Interviewer: The target is small ribosomal subunit protein bS6 from Mycoplasmatota: MSKYEIMLMLDPKENIEFVSKLVEEVFTGKADKIEKLPFSELAYPVNKSTVATYILINISATGDEIKEFRRRANISKTVWRELIINLDKERGFAPKPKSKYKLWAEAKEEQKRNAFEALQAQRRAERAERMQQYKDRAEKAKREEQTK

The starting minibinder is: DARRRLIRVLFDMFGVEKTRRLAAELGPPPPYPPPGKSVVTDDLPPELRAAARRALRLMKAVILERAAAQ

In silico complex, binder last:
């Protein structure tokens, strides 16, 4: 018996009642908390959607119950991603090793992040300028037509 | 494997920027289609368990910060 924290990323059309029923069917114990989170926007599209529903579950369960919950969630088409944390086994661990692969990955990720951020900022600025220029030209053309 | 699933799940749920520091330990995300959609830390080596727990904790903090700002 361990404490678990489960985060589900669901199809935005799905609701908390689906999750409550799934929990009730799989777990013999009562969930400490089943909560829909206010966070719904995705960093990039998943399943052609830019939004998702996030449900957080806190529950005490056995490993076998967790395996069954995962099995049912894997079958469900509305459960897009699932992360299950065993809180009792993870509490005291602090990973510290630095390998040359890790150092390489950090350097590459930093380069990609910097380039991506600069590109995104440039795209937003360019889009805003084009939209404003188009709006200004359309308004000016409309005014000139009206004075004729 | 579980490592590849973890990386994909974390990136899809939390985005590249929020998990950047943790993802440096895990490596680049695998391409689509995803290797799997579900991860449990019981199946992970200790360093990946800690990475997953830290990622979830950071995401909860972001959600609370957004809620307070609204």
């Amino acid at each position: 018996m361990s404490k678990y924290e489960i985060m589900l990323m669901l199809d935005p059309k799905e609701n908390i009642e689906f999750v409550s029923k799934l929990v009730e069917e799989v777990f013999t114990g009562k969930a400490d908390k089943i909560e829909k989170l206010p966070f719904s926007e995705l960093a990039y599209p998943v399943n052609k959607s830019t939004v998702a529903t996030y449900i957080l579950i806190n529950i005490s369960a056995t490993g076998d119950e967790i395996k069954e919950f995962r099995r049912r969630a894997n079958i469900s088409k509305t459960v897009w991603r699932e992360l299950i944390i065993n809180l009792d086994k993870e509490r005291g661990f602090a990973p510290k090793p630095k390998s040359k692969y890790k150092l390489w990955a950090e350097a590459k990720e930093e380069q990609k992040r910097n380039a991506f951020e600069a590109l995104q900022a440039q795209r937003r600025a360019e889009r805003a300028e084009r939209m404003q220029q188009y709006k200004d030209r359309a308004e000016k053309a409309k005014r000139e037509e009206q004075t004729k | 494997d579980a490592r590849r699933r973890l990386i994909r799940v974390l990136f899809d749920m939390f985005g590249v920027e929020k998990t950047r520091r943790l993802a440096a330990e895990l490596g680049p995300p695998p391409p689509y289609p995803p290797p799997g959609k579900s991860v449990v830390t019981d199946d992970l080596p200790p360093e990946l368990r800690a990475a997953a727990r830290r990622a979830l904790r950071l995401m909860k903090a972001v959600i609370l910060e957004r809620a307070a700002a609204q």

Designer: Every structure and binding effect discussed here is computed, not measured.

Interviewer: What does V39M do in the binder's strand?

Designer: It ranks far lower. Val39 pairs its backbone with the target's Glu82 and Ile84 and rests against Leu83. With methionine, no reliable binding arrangement emerges, perhaps because a compact, branched side chain suits this strand better.

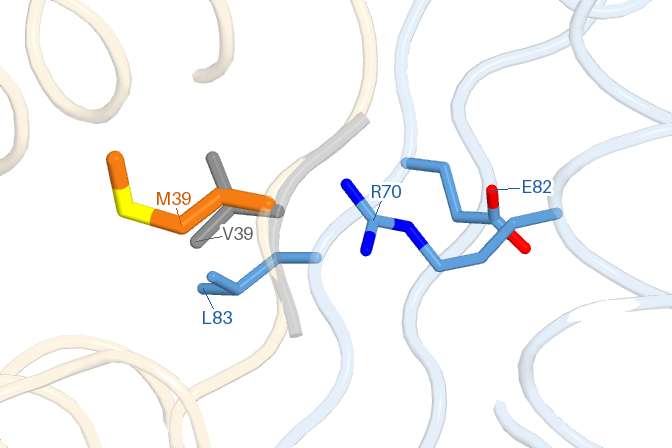
V39M beside target Arg70, Glu82 and Leu83, with the old side chain gray, the new one orange and target residues blue. Each close-up shows one of several predicted models, with close polar atoms joined by dashes; the text goes by what most predictions agree on, which may be fewer bonds.

Interviewer: And R66Y, in the third helix?

Designer: That candidate ranks lower. Both arginine and tyrosine lie against the target's Phe39, and binder Ala50 gains a backbone hydrogen bond to target Glu90, so the contacts don't explain the decline.

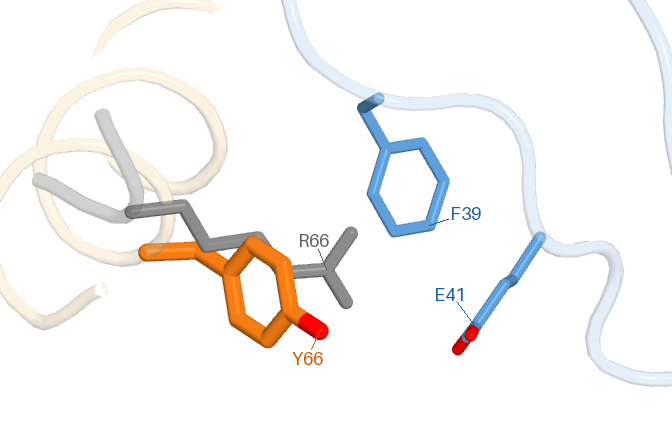
R66Y with target Phe39 and Glu41.

Interviewer: How does R8A fare in the first helix?

Designer: It is predicted to destabilize the complex. Alanine cannot make Arg8's hydrogen bond to target Tyr44, and binder Val9, Asp12 and Met13 each lose a contact too. Arginine may steady this helix in its current position.

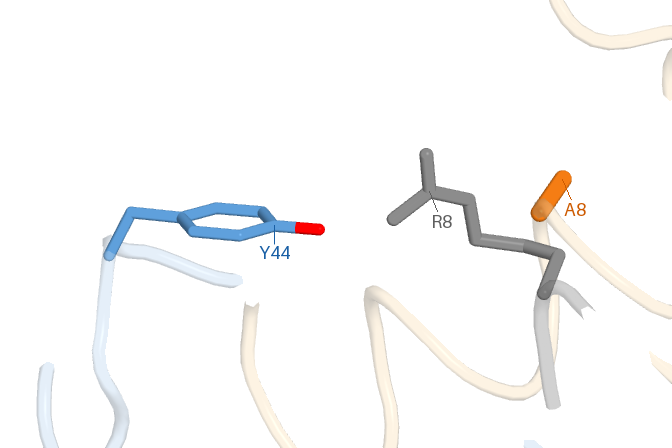
R8A with target Tyr44.

Interviewer: What about D43E, in the loop after the strand?

Designer: It ranks higher and becomes the incumbent. Either acid forms a salt bridge with target Arg70, but glutamate's extra reach may let the binder settle differently. Binder Tyr32 gains a hydrogen bond to target Arg81 and binder Leu64 meets target Pro38, while binder Phe14 and Asp42 lose some packing.

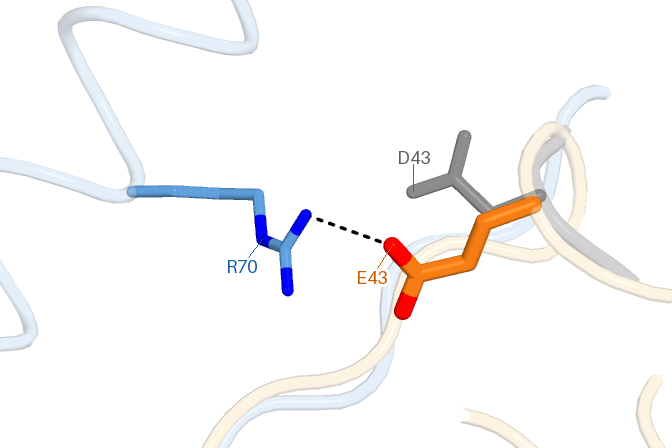
D43E with target Arg70.

Interviewer: Suppose V39A, T41K, D42N and E65D come together?

Designer: The candidate ranks far lower, with no dependable placement on the target. In the incumbent, Val39 and Thr41 pair with the target's strand, Asp42 hydrogen-bonds to target Tyr4 and Asn86, and Glu65 has no lasting contact. Disturbed strand pairing is plausible, but no single mutation can be blamed.

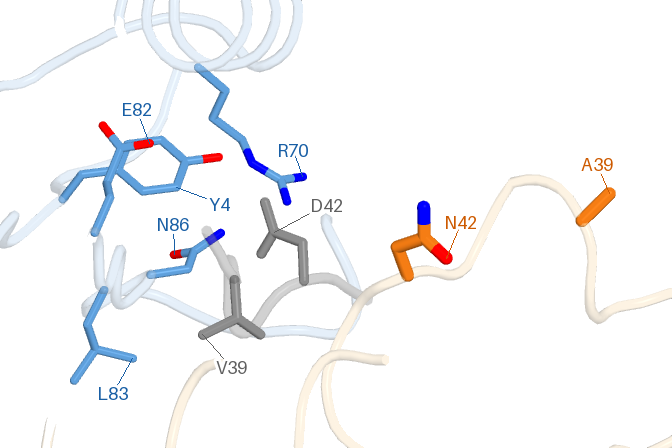
V39A and D42N on the earlier pose, with target Tyr4, Arg70, Glu82, Leu83 and Asn86.

Interviewer: What happens with F14M, at the end of the first helix?

Designer: The ranking hardly moves, so the incumbent stays. Phe14 has no persistent partner in this pose, and methionine only grazes target Ala43.

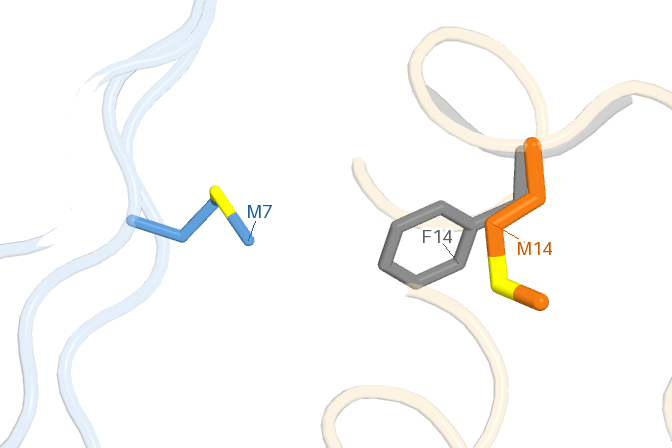
F14M with target Met7.

Interviewer: And K60M, in the third helix?

Designer: It ranks about level and is not kept. Lys60 forms a salt bridge with target Glu5 and touches target Leu56. Methionine gives up the bridge but touches both Leu37 and Leu56 on the target, so hydrophobic contact may compensate.

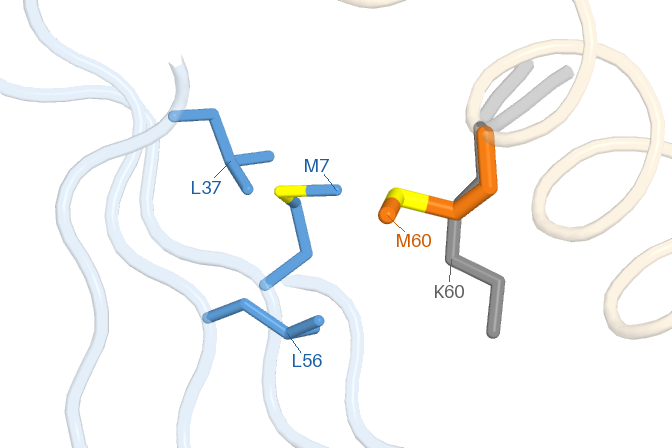
K60M with target Met7, Leu37 and Leu56.

Interviewer: Where does R49T land?

Designer: Lower than the incumbent. Arg49, in the third helix, only brushes the target's Lys89 and Arg91, and threonine has no regular partner. Losing the positive charge near target Glu90, its salt-bridge partner in the starting design, might matter.

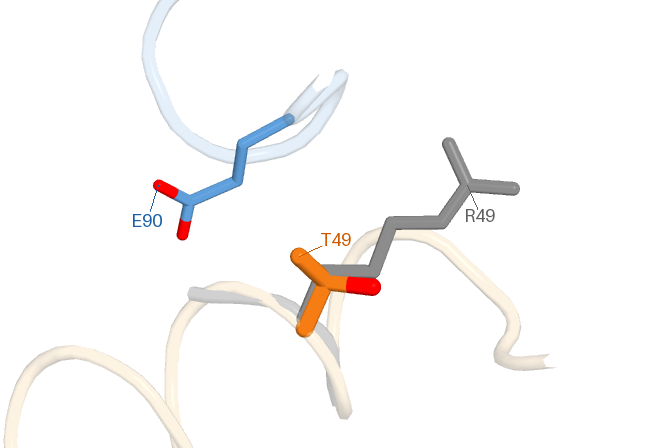
R49T with target Glu90.

Interviewer: How about V16P, R20E, V40T and E43D together?

Designer: Predicted stability is essentially unchanged, and the incumbent stays. Pro16 gains contact with target Tyr44, while position 20 remains unengaged. Thr40 keeps valine's contacts with target Arg70 and Ile84, and Asp43 keeps the salt bridge. The other mutations may offset the return to aspartate.

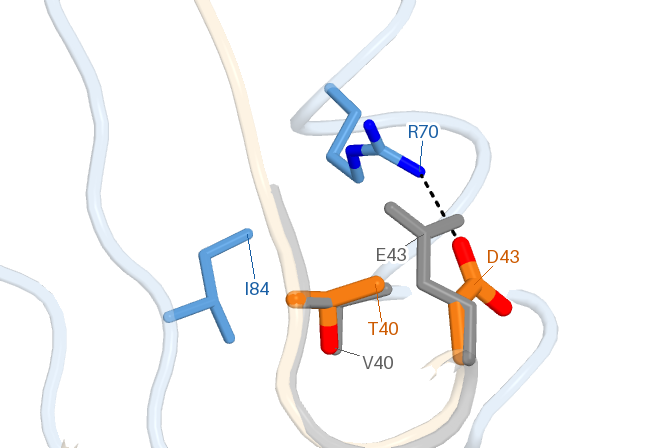
V40T and E43D with target Arg70 and Ile84.

Interviewer: What does F11H do in the first helix?

Designer: It ranks about the same and is set aside. This position hydrogen-bonds to target Tyr44 through its backbone, which histidine does too. Binder Tyr32 loses its bond to target Arg81 without evident cost.

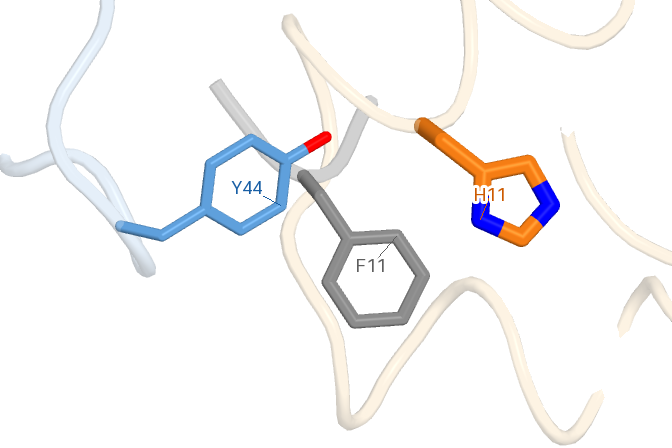
F11H with target Tyr44.

Interviewer: And R57F, in the third helix?

Designer: It ties, roughly, so the incumbent remains. Arg57 has no steady partner, whereas phenylalanine reaches target Trp104 and Ala107. The binder shifts, however, and its Leu64 and Ala67 leave target Pro38, possibly cancelling the gain.

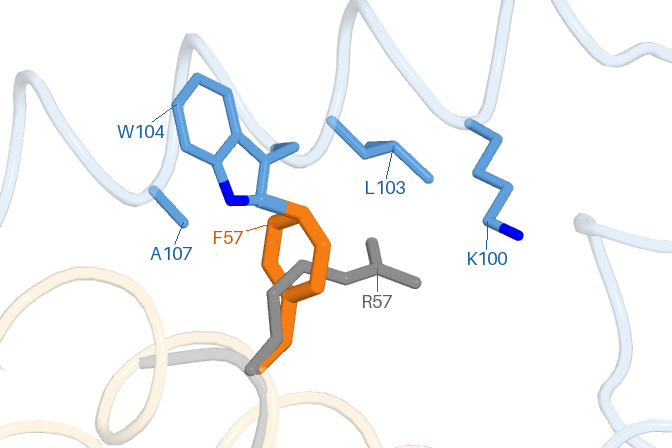
R57F with target Lys100, Leu103, Trp104 and Ala107.

Interviewer: What comes of R66G?

Designer: It is predicted to destabilize the complex greatly. Arg66 now only skims target Glu41, and glycine touches nothing consistently. The binder moves, losing contacts with target Pro38, Arg81 and Ile85. Glycine may loosen the helix, though that would not explain tyrosine's earlier decline.

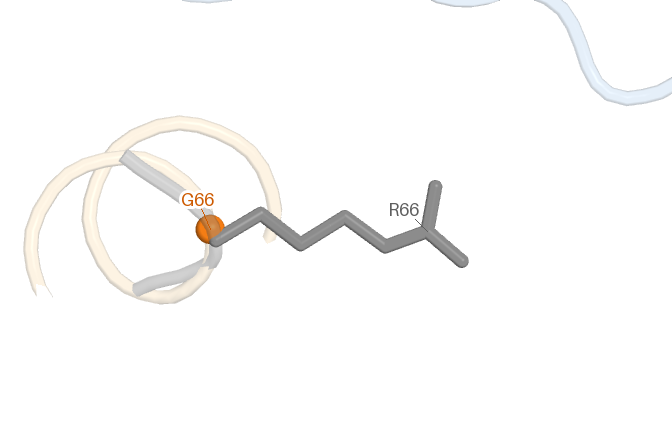
R66G, with no target residue close enough to draw.

Interviewer: What about M13Q, in the first helix?

Designer: It ranks far lower. Met13 nestles among the target's Met7, Met9, Tyr54, Arg81, Glu82 and Leu83. Glutamine yields no trustworthy pose, probably because its polar amide suits this largely greasy pocket poorly.

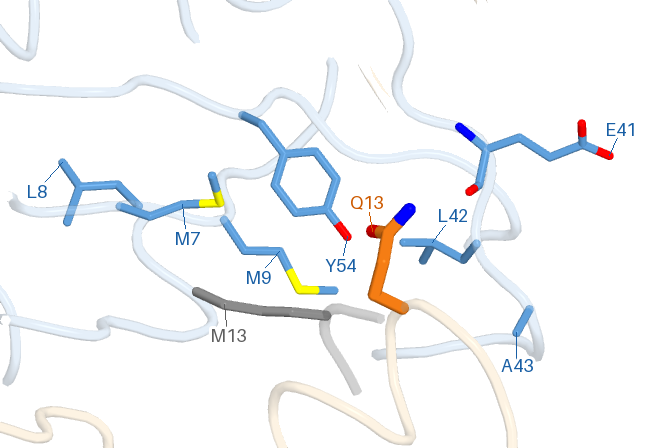
M13Q on the earlier pose, with target residues including Met7, Met9 and Tyr54.

Interviewer: How does A52F do in the third helix?

Designer: This one ranks lower. Ala52 sits just within reach of target Leu83 and Ile85. Phenylalanine presses against Leu83, but the binder shifts, its Arg53 leaving target Ile85 and its Leu56 leaving target Glu5. The ring may be too bulky.

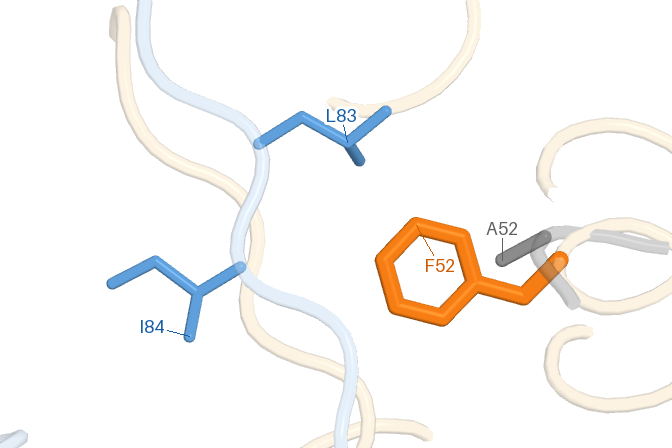
A52F with target Leu83 and Ile84.

Interviewer: And V9A, in the first helix?

Designer: It is predicted to stabilize the complex and becomes the incumbent. Valine touches target Arg81, while alanine has no lasting contact. The binder repositions, and its Arg5 no longer sits near the like-charged target Arg70. Binder Leu10 reaches target Leu83, and Phe14 enters the pocket Met13 occupied. These changes seem to outweigh the hydrogen bonds that binder Arg8 and Phe11 lose with target Tyr44.

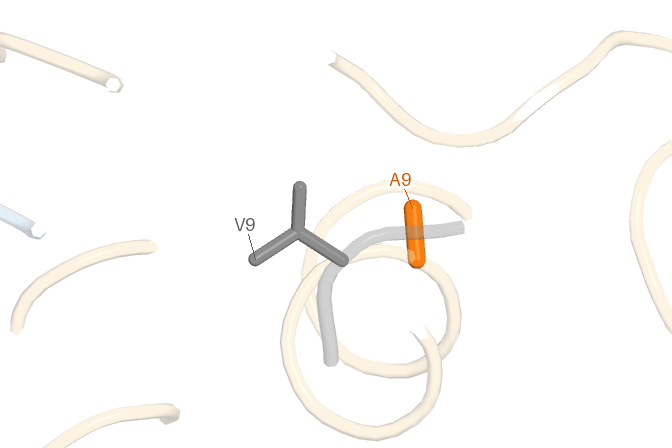
V9A, with no target residue near enough to show.

Interviewer: What if F14M, V16I, K18P and T41S are combined?

Designer: The candidate ranks higher, and all four carry forward. The pose shifts again. Met14 keeps phenylalanine's contacts with target Met7, Arg81, Glu82 and Leu83, dropping the packing against Met9 and Tyr54. Ile16 adds target Phe39 to valine's contact with Tyr54. Position 18 stays unengaged, and Ser41 preserves threonine's strand contacts. Fuller hydrophobic coverage by Ile16 may help, but credit belongs to the group.

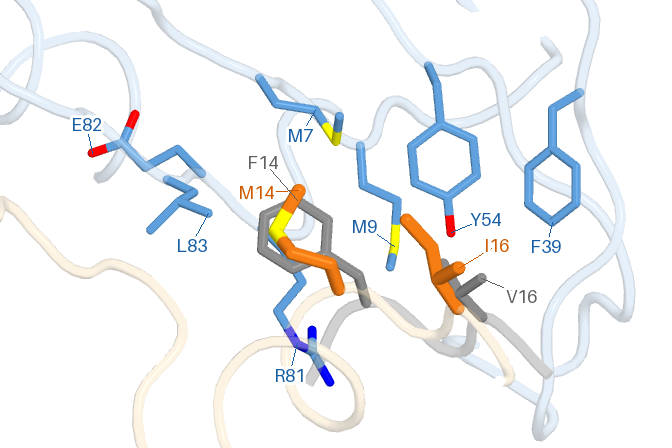
F14M and V16I with target residues including Met7, Phe39, Tyr54 and Leu83.

Interviewer: Then what does M14H do?

Designer: It ranks far lower. Histidine leaves methionine's pocket and only brushes target Leu42 and Tyr44. The binder moves, and its Ser38 loses hydrogen bonds to target Arg70. Since phenylalanine also fits the pocket, polarity seems a likelier problem than the ring.

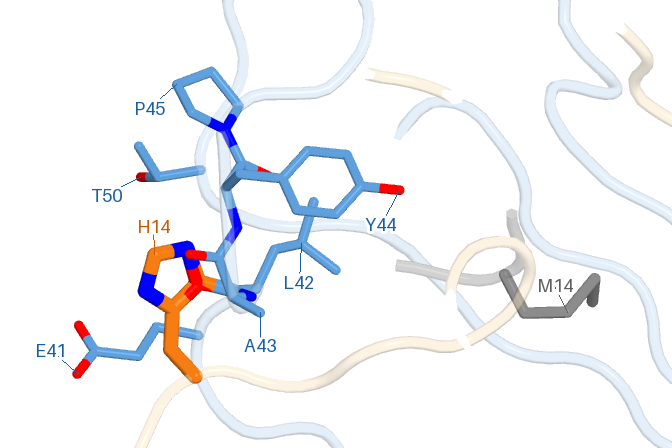
M14H with target residues including Leu42, Ala43 and Tyr44.

Interviewer: How do A9V, G36P, V40I and K60R fare together?

Designer: They rank about even with the incumbent, which stays. Val9 makes no steady contact, Pro36 skims target Arg81 as glycine does, and Ile40 adds target Ile66. Arg60 trades lysine's salt bridge with target Glu5 for one with Glu35. The pose shifts, and binder Ser38 loses its hydrogen bonds to target Arg70. Gains and losses may balance, and alanine at 9 is evidently not essential in this combination.

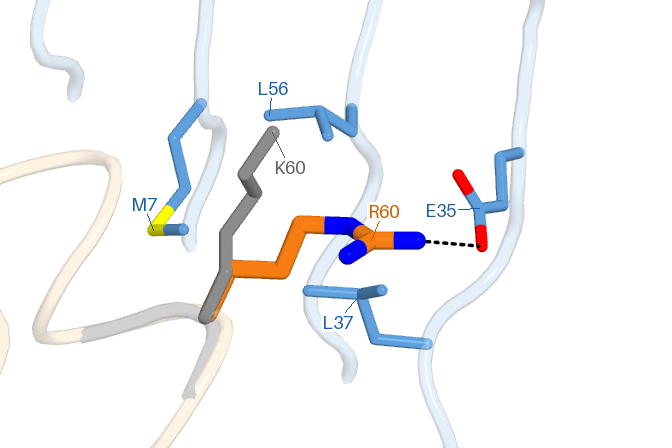
K60R with target Met7, Glu35, Leu37 and Leu56.

Interviewer: And M13E?

Designer: It is predicted to destabilize the complex. Glutamate keeps the backbone hydrogen bond to target Arg81 and adds one to Tyr44, but loses methionine's contact with Leu83. As with glutamine, a polar side chain appears to be a poor substitute here.

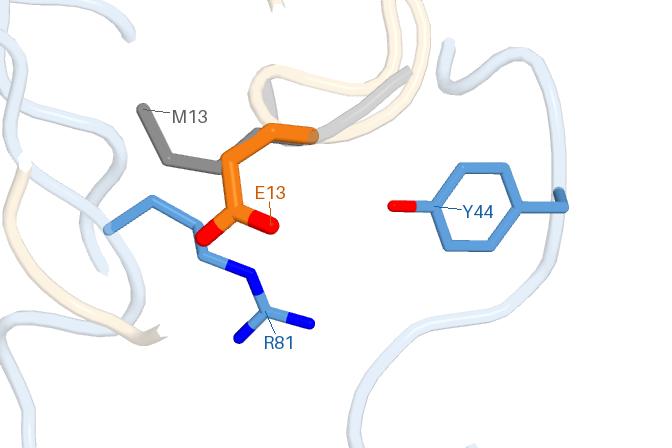
M13E with target Tyr44 and Arg81.

Interviewer: Which design comes out on top?

Designer: The one carrying V9A, F14M, V16I, K18P, T41S and D43E. It ranks far higher than the start, with a confidently predicted interface: DARRRLIRALFDMMGIEPTRRLAAELGPPPPYPPPGKSVVSDELPPELRAAARRALRLMKAVILERAAAQ

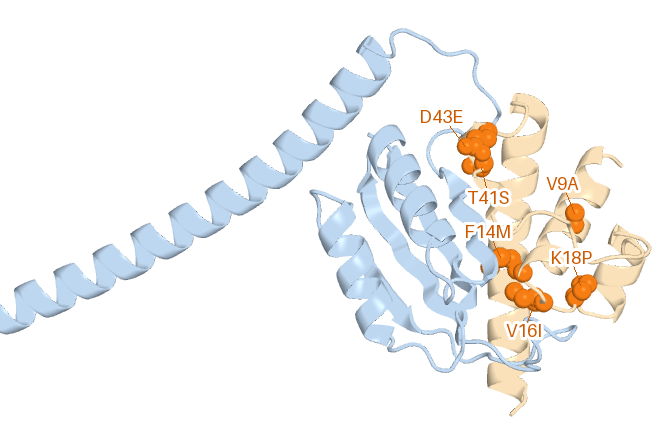
The final complex, with the target pale blue, the binder pale orange and the changed side chains as orange spheres.

Interviewer: What does this target want from a binder?

Designer: The predictions favor backbone pairing with the target's strand from Glu82 to Asn86, through binder positions 37 to 41, with valine at 39. Around it, Ser38 and an acid at 43, preferably glutamate, engage target Arg70, while Asp42 bonds to target Tyr4 and Asn86.

They also favor hydrophobic side chains at binder positions 10, 13, 14 and 16, covering the target's Met7, Leu83, Phe39 and Tyr54. The binder's third helix extends that cover with Leu56, Met59 and Ile63, and its position 60 accepts either a salt bridge or hydrophobic contact.

The changes to avoid, on these predictions, are polar residues at 13 or 14, methionine at 39 and bulk at 52. Replacing the arginines at 8, 49 and 66 is also disfavored in the poses where it is tried, even where their contacts look modest.